The target is the eCIS core domain-containing protein from Pyrinomonas.

Target sequence: MRLARSSHERIERFLREHLHDPDLALPPLCIHTGPLAKLMTRAMRAGGLTLGRHIFISPQLVRRDVDGRWLVPGWLIAHEAIHVLQFERMGWIKLALSYVSTYGREFIRRRSFGAASRRAAYVSVPEERAAYAAMEAFLRWREAERAERIKSR

Starting binder sequence: DEAAFWARLIDLLPPDIAEKVRRYFRRRYGLSGVNMEQVFDAAFELVQRGEIDADDVLFYVGDDDDD

Every structure and every verdict on binding below is computed from a modelled interface, not measured in a laboratory.

### Candidate 1: D53→L

D53 lies in the loop that leads into the binder's strand, where its negative charge forms a salt bridge with the target's R149. The replacement puts an uncharged, greasy leucine there.

It seems that the D53→L variant is predicted to bind the target about as strongly as the starting design, so there is no reason to carry it forward. L53 makes no steady contact with the target. Losing the salt bridge costs little in the model, perhaps because this charge pair contributes little overall.

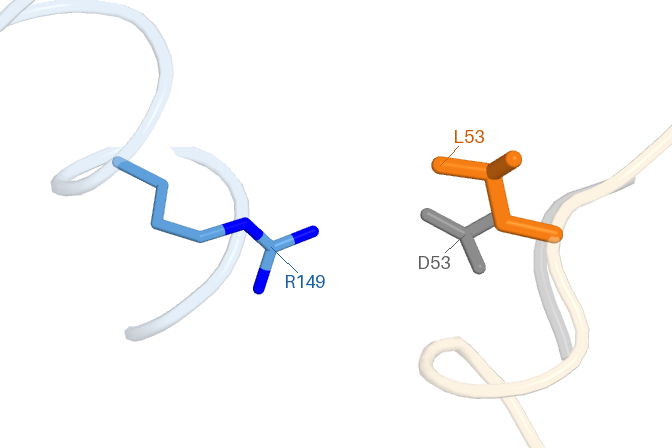
Close-up of D53→L near the target's R149, with the old side chain in gray, the new one in orange and the target's residues in blue. Throughout, dashed lines are the polar contacts of just the one model drawn; the discussion ignores those that don't recur across predictions.

### Candidate 2: F59→M

F59 sits in the binder's strand. Its ring reaches the target's L3, S7, R10, I11, G74, I77 and F138, while its backbone pairs with that of V72. Methionine is also greasy, but slimmer and more flexible.

The F59→M variant is predicted to show much stronger binding than the running best, and it is carried forward. M59 keeps the backbone pairing and still touches S7, I11, G74, I77 and F138. A flexible side chain may simply fit this mostly nonpolar pocket better than a rigid ring. Nearby, L58 gains a backbone hydrogen bond to R10, while D56 loses its salt bridge with R149.

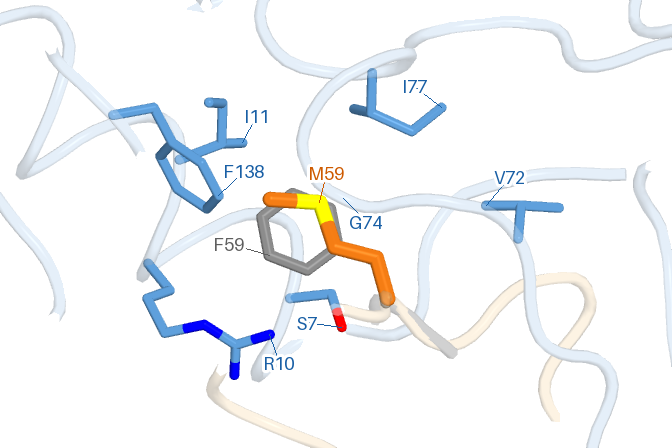
Close-up of F59→M among the target's S7, R10, I11, V72, G74, I77 and F138.

### Candidate 3: V39→M/D53→W

V39, on the binder's third helix, rests against the target's W75. D53, in the loop, now only grazes R146. The first replacement lengthens a greasy side chain; the second swaps a charge for a large aromatic ring.

With V39→M/D53→W in place, the binder is predicted to outbind the running best, and both replacements are kept. M39 touches L139 as well as W75, while W53 still only brushes R146. The longer reach of methionine is a plausible source of the gain, but the two changes were never separated.

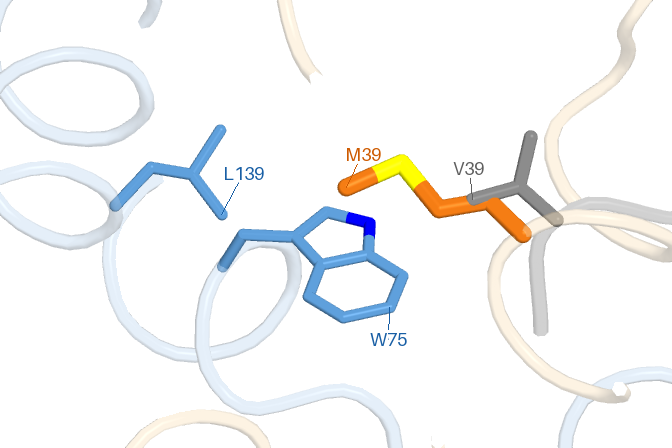
Close-up of V39→M beside the target's W75 and L139.

### Candidate 4: Y60→T

Y60, in the strand, makes two kinds of contact. Its backbone pairs with the target's A4 and hydrogen-bonds to S7; its side chain hydrogen-bonds to R69 and lies against R69 and L71. Threonine is much smaller and has no ring.

For Y60→T and binding to the target, the predicted direction is neither up nor down, and the running best stands. T60 keeps both backbone links and touches A4 and R69, but no longer reaches L71. The surviving backbone bonds may matter more here than the ring.

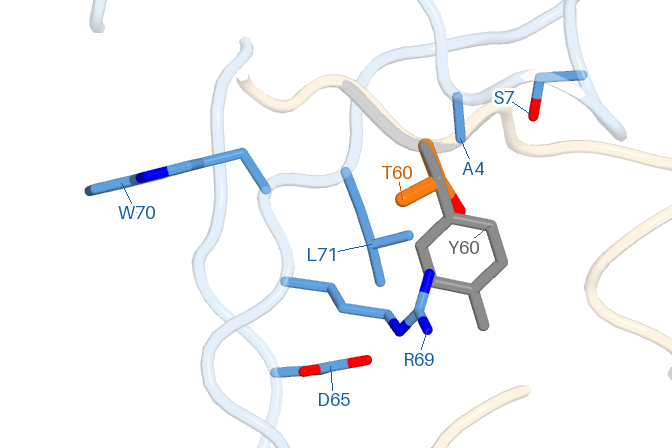
Close-up of Y60→T near the target's A4, S7, D65, R69, W70 and L71.

### Candidate 5: M59→Q

This candidate returns to the strand position now held by M59, which touches the target's L3, S7, I11, G74, I77 and F138. Glutamine is similar in length but carries a polar amide.

The predicted binding outlook for M59→Q is negative, and strongly so; the running best is unchanged. Q59 gains hydrogen bonds to S7 and R10 and keeps the backbone pairing with V72, yet it loses L3, I77 and F138. The likely reason is that a polar group is poorly suited to a largely greasy pocket, and the new hydrogen bonds don't make up for it.

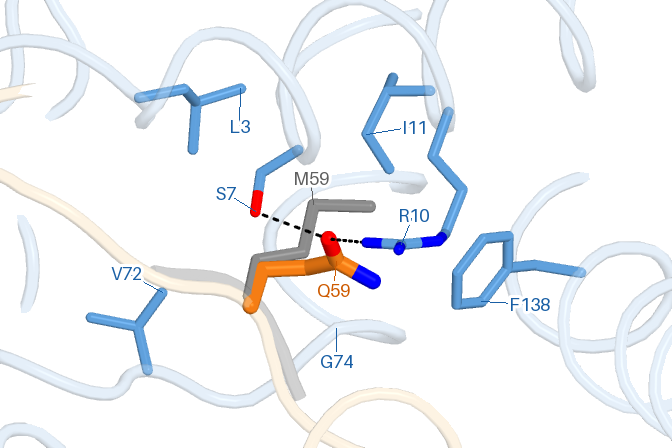
Close-up of M59→Q among the target's L3, S7, R10, I11, V72, G74 and F138.

### Candidate 6: F40→I/D56→Y

F40, on the third helix, spreads across the target's L61, V62, R63, L71, V72, P73 and W75. D56, in the loop before the strand, forms salt bridges with R142 and R146. One replacement removes an aromatic ring; the other trades a negative charge for one.

It seems that the F40→I/D56→Y variant is predicted to bind the target far less strongly than the running best, which is retained. The model doesn't settle on a trustworthy arrangement, so there are no new contacts to read. Losing a broad ring and an acid that faces arginines could both hurt, and their shares can't be told apart.

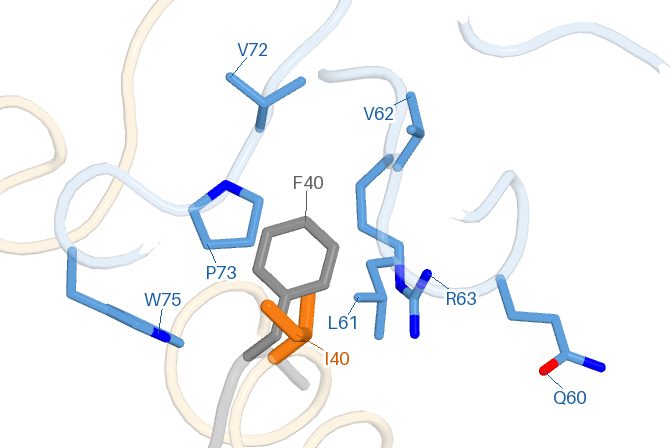
Close-up of F40→I near the target's Q60, L61, V62, R63, V72, P73 and W75.

### Candidate 7: F40→Y/D41→S

F40 is again the broad aromatic contact described above, and its neighbor D41 forms a salt bridge with the target's R63. Tyrosine keeps the ring but adds a hydroxyl; serine is small and uncharged.

The F40→Y/D41→S variant is predicted to show weaker binding than the running best, so neither replacement is carried forward. Y40 keeps most of its neighbors and gains hydrogen bonds to the backbone of R63 and L71, but loses W75. S41 has only a hydrogen bond to R63. Giving up a charge pair may explain part of the loss, though the added hydroxyl could also contribute.

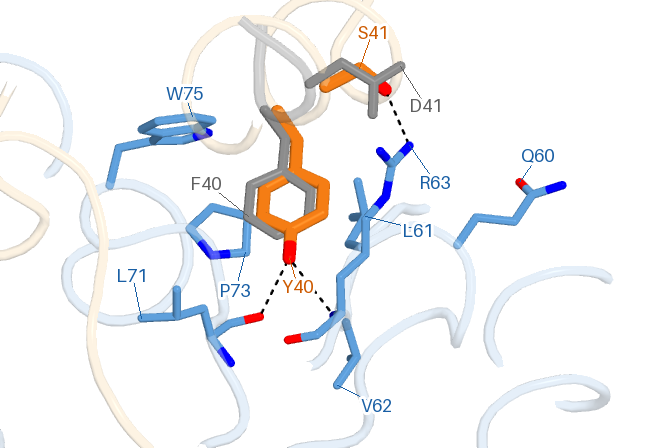
Close-up of F40→Y/D41→S near the target's Q60, L61, V62, R63, L71, P73 and W75.

### Candidate 8: Y60→L/V61→D

These are neighbors in the strand. Y60 has the backbone links to the target's A4 and S7 and the side-chain contacts with R69 and L71. V61 nestles against M1, I31 and V72, and its backbone pairs with W70. Leucine is greasy; aspartate is charged.

With Y60→L/V61→D in place, the binder is predicted to underperform the running best by a wide margin, and the running best stays. Again, the model offers no reliable arrangement to inspect. A negative charge among M1, I31 and V72 is a reasonable suspect, but the pair was only tried together.

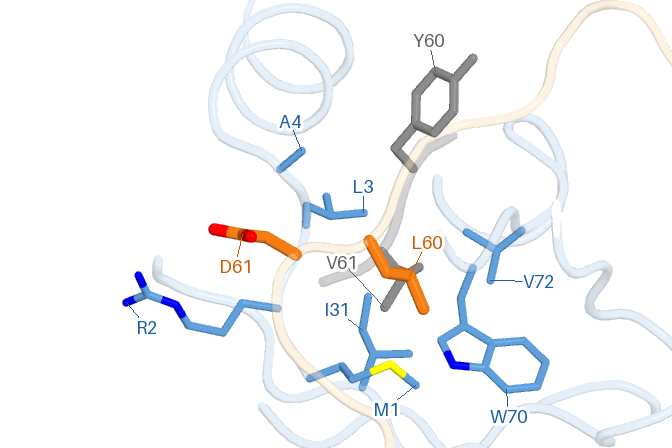
Close-up of Y60→L/V61→D near the target's M1, R2, L3, A4, I31, W70 and V72.

### Candidate 9: M36→Q

M36, near the start of the third helix, makes a single greasy contact with the target's L61. Glutamine has a similar length but can form hydrogen bonds.

For M36→Q and binding to the target, the predicted direction is upward, and Q36 joins the running best. It still touches L61, and now also rests against W75 and hydrogen-bonds to it. The amide probably helps because it adds a polar link without giving up the existing contact.

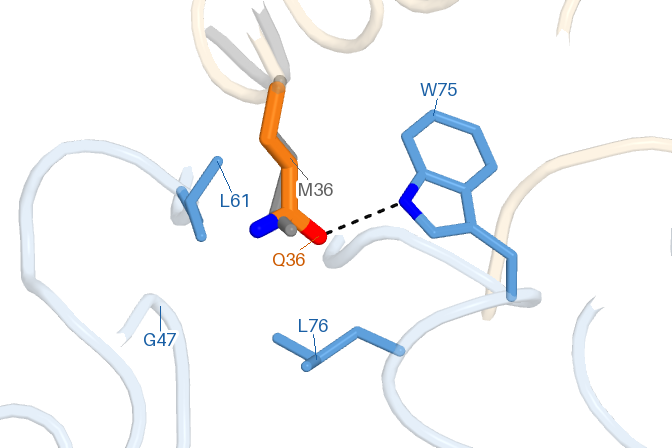
Close-up of M36→Q near the target's G47, L61, W75 and L76.

### Candidate 10: D55→A

D55, in the loop before the strand, is tied to the target's R10 three ways: a backbone hydrogen bond, side-chain contact and a salt bridge. Alanine removes the charge and most of the side chain.

The predicted binding outlook for D55→A is neutral, and the running best is kept. A55 retains the backbone hydrogen bond and touches both R10 and R146. Meanwhile D56 gains a salt bridge with R142, which may help to offset the lost charge pair.

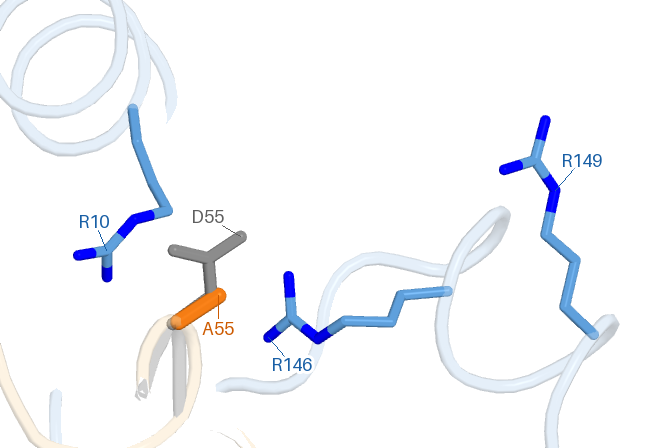
Close-up of D55→A near the target's R10, R146 and R149.

### Candidate 11: P14→A/Q36→V

P14, in the loop after the first helix, only skims the target's L139 and R142. Q36 touches L61 and W75 and hydrogen-bonds to W75. Alanine trims the proline, while valine is shorter than glutamine and can't form that side-chain hydrogen bond.

It seems that the P14→A/Q36→V variant is predicted to bind the target much less strongly than the running best, which remains in place. V36 touches only L61, and A14 skims R142 alone. Elsewhere, M39 loses L139 and F40 loses L71. The lost link to W75 is a likely contributor, but the pair doesn't isolate it.

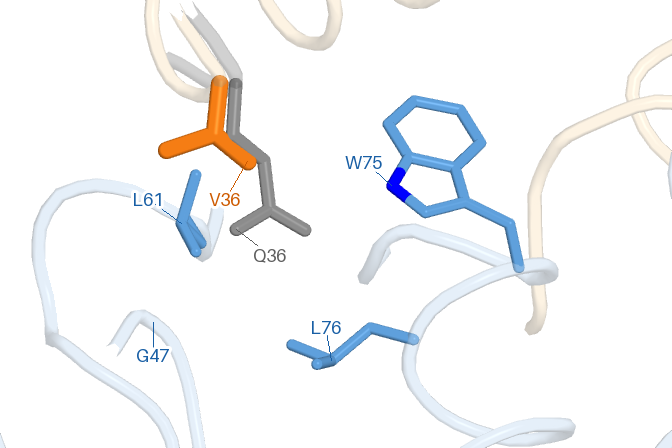
Close-up of Q36→V near the target's G47, L61, W75 and L76.

### Candidate 12: L13→M/F25→H

L13, in the loop after the first helix, rests against the target's L139. F25, on the second helix, has no steady contact with the target. Methionine keeps position 13 greasy; histidine makes position 25 more polar.

The L13→M/F25→H variant is predicted to show stronger binding than the running best, and both replacements are carried forward. M13 keeps the contact with L139, and H25 still touches nothing steadily. E45 gains a salt bridge with R63, but the contacts at the two changed positions don't explain the improvement.

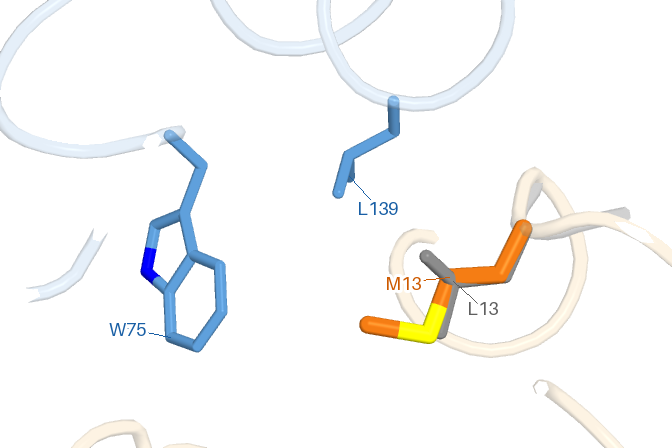
Close-up of L13→M near the target's W75 and L139.

### Candidate 13: F5→R/Y60→E

F5, on the first helix, sits against the target's Y132. Y60 has its backbone links to A4 and S7 and lies against R69 and L71. Both replacements exchange an aromatic ring for a charge, one positive and one negative.

With F5→R/Y60→E in place, the binder is predicted to match the running best, which is left unchanged. R5 still touches Y132 and hydrogen-bonds to it, though it comes near the like-charged R119. E60 keeps the backbone links and touches A4 and R69. The binder's R8 loses its salt bridge with E136. Gains and losses may roughly cancel.

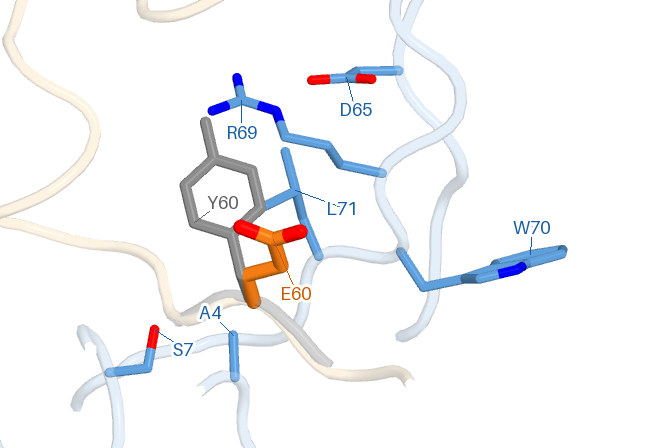
Close-up of Y60→E near the target's A4, S7, D65, R69, W70 and L71.

### Candidate 14: R8→K/L9→F

Both residues are on the first helix. R8 forms a salt bridge with the target's E136, and L9 touches M135, E136 and L139. Lysine keeps the positive charge; phenylalanine is bulkier than leucine.

For R8→K/L9→F and binding to the target, the predicted direction is sharply downward, and the running best holds. K8 makes no steady contact, while F9 touches the same three residues as before. The binder's A43 also loses W75, and its E45 loses R63. The larger ring may fit less comfortably, but the pair leaves the cause open.

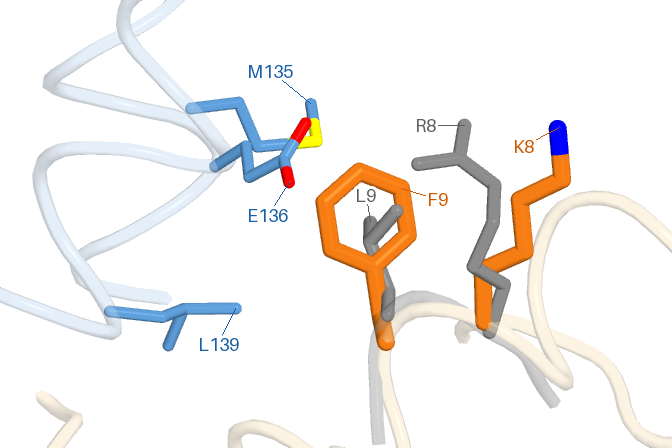
Close-up of R8→K/L9→F near the target's M135, E136 and L139.

### Candidate 15: G62→R

G62, near the end of the strand, has no side chain; its contribution is backbone pairing with the target's R2. Arginine adds a long, positively charged side chain.

The predicted binding outlook for G62→R is neutral, so the replacement is not adopted. R62 keeps the pairing with R2 and also touches A4, while the binder's D64 comes to rest against M1. The unchanged backbone pairing probably accounts for the even result.

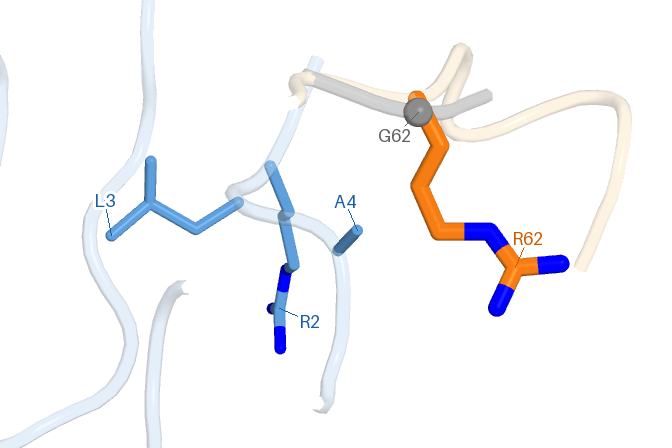
Close-up of G62→R near the target's R2, L3 and A4.

### Candidate 16: D55→R

D55 now has backbone hydrogen bonds to the target's R10 and R142, and its side chain lies against R10. Arginine reverses the charge in a neighborhood already rich in arginines.

It seems that the D55→R variant is predicted to bind the target about as strongly as the running best, which stays as it is. R55 keeps the backbone bond to R10 and the contact with it, but sits near the like-charged R146. As with alanine here, the preserved backbone bond may matter more than the side chain's charge.

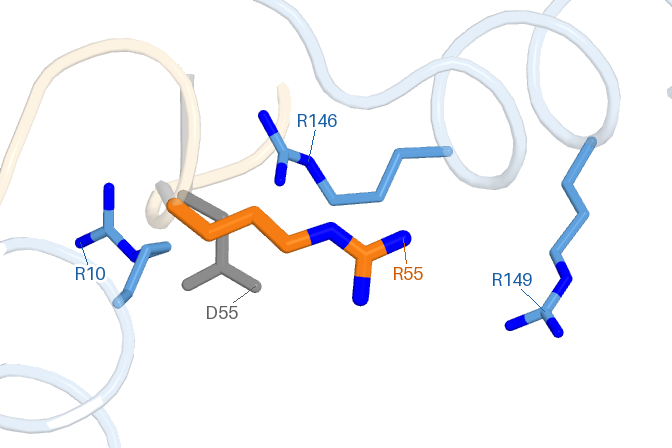
Close-up of D55→R near the target's R10, R146 and R149.

### Candidate 17: P14→R/M59→D

P14 rests against the target's E143. M59 fills the pocket formed by S7, I11, G74, I77 and F138. Arginine brings a positive charge to the loop, and aspartate brings a short, negative side chain to the pocket.

The P14→R/M59→D variant is predicted to show far weaker binding than the running best, and neither replacement is kept. D59 forms salt bridges with R10 and R142 but loses I11, I77 and F138. R14 still touches E143, though R146 is close by with the same charge. A charge in a greasy pocket is the likelier problem, consistent with the glutamine result.

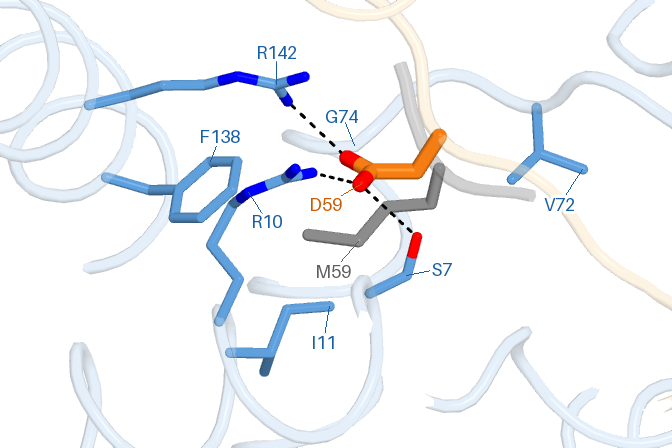
Close-up of M59→D among the target's S7, R10, I11, V72, G74, F138 and R142.

### Candidate 18: L12→I/Q48→M

L12, on the first helix, lies against the target's E136 and R140. Q48, at the end of the third helix, touches D65. Isoleucine is a close match for leucine in size, while methionine replaces a polar side chain with a greasy one.

With L12→I/Q48→M in place, the binder is predicted to match the running best, which is retained. I12 and M48 touch the same target residues as their predecessors. That close overlap fits the level result.

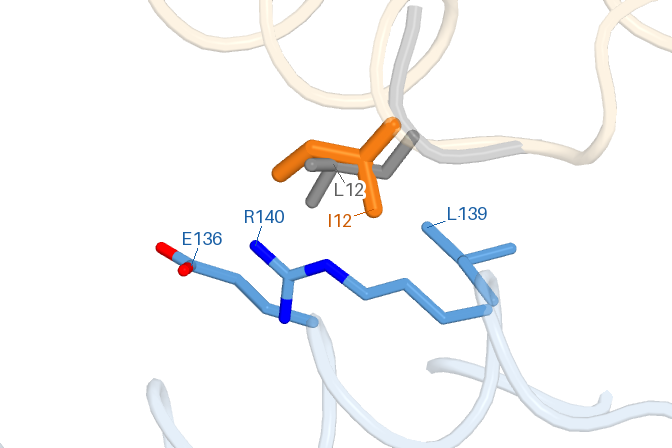
Close-up of L12→I near the target's E136, L139 and R140.

### Candidate 19: F5→L/L58→I

F5 sits against the target's Y132, and L58, at the start of the strand, lies against L71. Both replacements stay greasy, but the first gives up an aromatic ring.

For F5→L/L58→I and binding to the target, the predicted direction is steeply downward, and the running best is unchanged. L5 scarcely meets Y132. I58 still touches L71 and gains a backbone hydrogen bond to R10, while the binder's E45 loses its salt bridge with R63. The weakened contact with Y132 may contribute, but the contacts alone don't account for so large a drop.

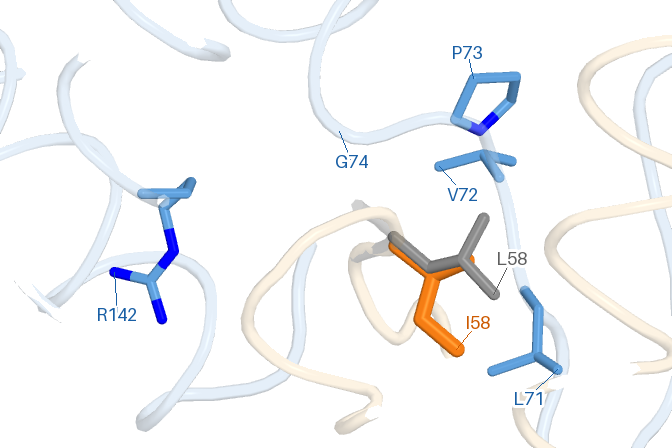
Close-up of L58→I near the target's L71, V72, P73, G74 and R142.

### The best design

The best design is the one reached with L13→M/F25→H. It also carries F59→M, V39→M, D53→W and M36→Q, and is predicted to bind far more strongly than the starting design.

Best binder sequence: DEAAFWARLIDLMPPDIAEKVRRYHRRRYGLSGVNQEQMFDAAFELVQRGEIWADDVLMYVGDDDDD

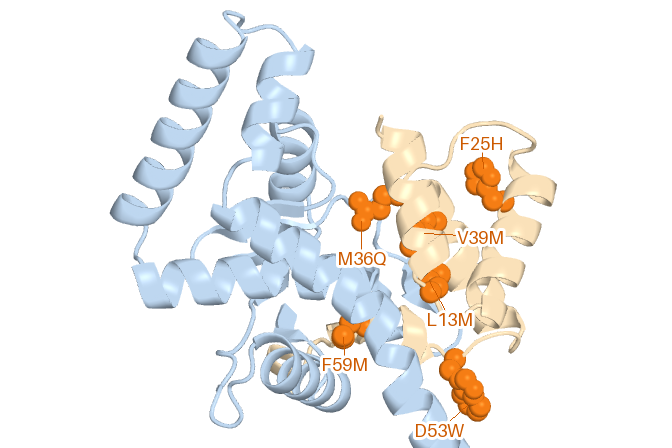
The whole complex of the best design, with the target in pale blue, the binder in pale orange and the side chains that differ from the start as orange spheres.

### What this target wants from a binder

The predictions favor a strand that pairs with the target's backbone and a greasy, flexible side chain at position 59. Methionine does best there; phenylalanine is weaker, glutamine is much worse than methionine, and aspartate appears in a pair that also falls sharply. Position 61 faces a greasy patch too, so a charge there looks risky, though it was only tested alongside another change.

On the third helix, the predictions favor a side chain at 36 that touches L61 and hydrogen-bonds to W75, as glutamine does. Methionine at 39 and phenylalanine at 40 look worth keeping, as does the acid at 41 facing R63, but those positions were only changed in pairs. On the first helix, R8 and L9 are best left alone for the same cautious reason. An aromatic ring at 5 isn't strictly needed, since arginine was tolerated alongside Y60→E, but leucine appeared in a pair that fared badly.

Other positions are forgiving in the model. Position 55 accepts alanine or arginine, 62 accepts arginine, and 60 accepts threonine, with backbone bonds to the target persisting each time. Above all, the predictions advise against putting polar or charged groups into the pocket at 59, even when they form new hydrogen bonds or salt bridges.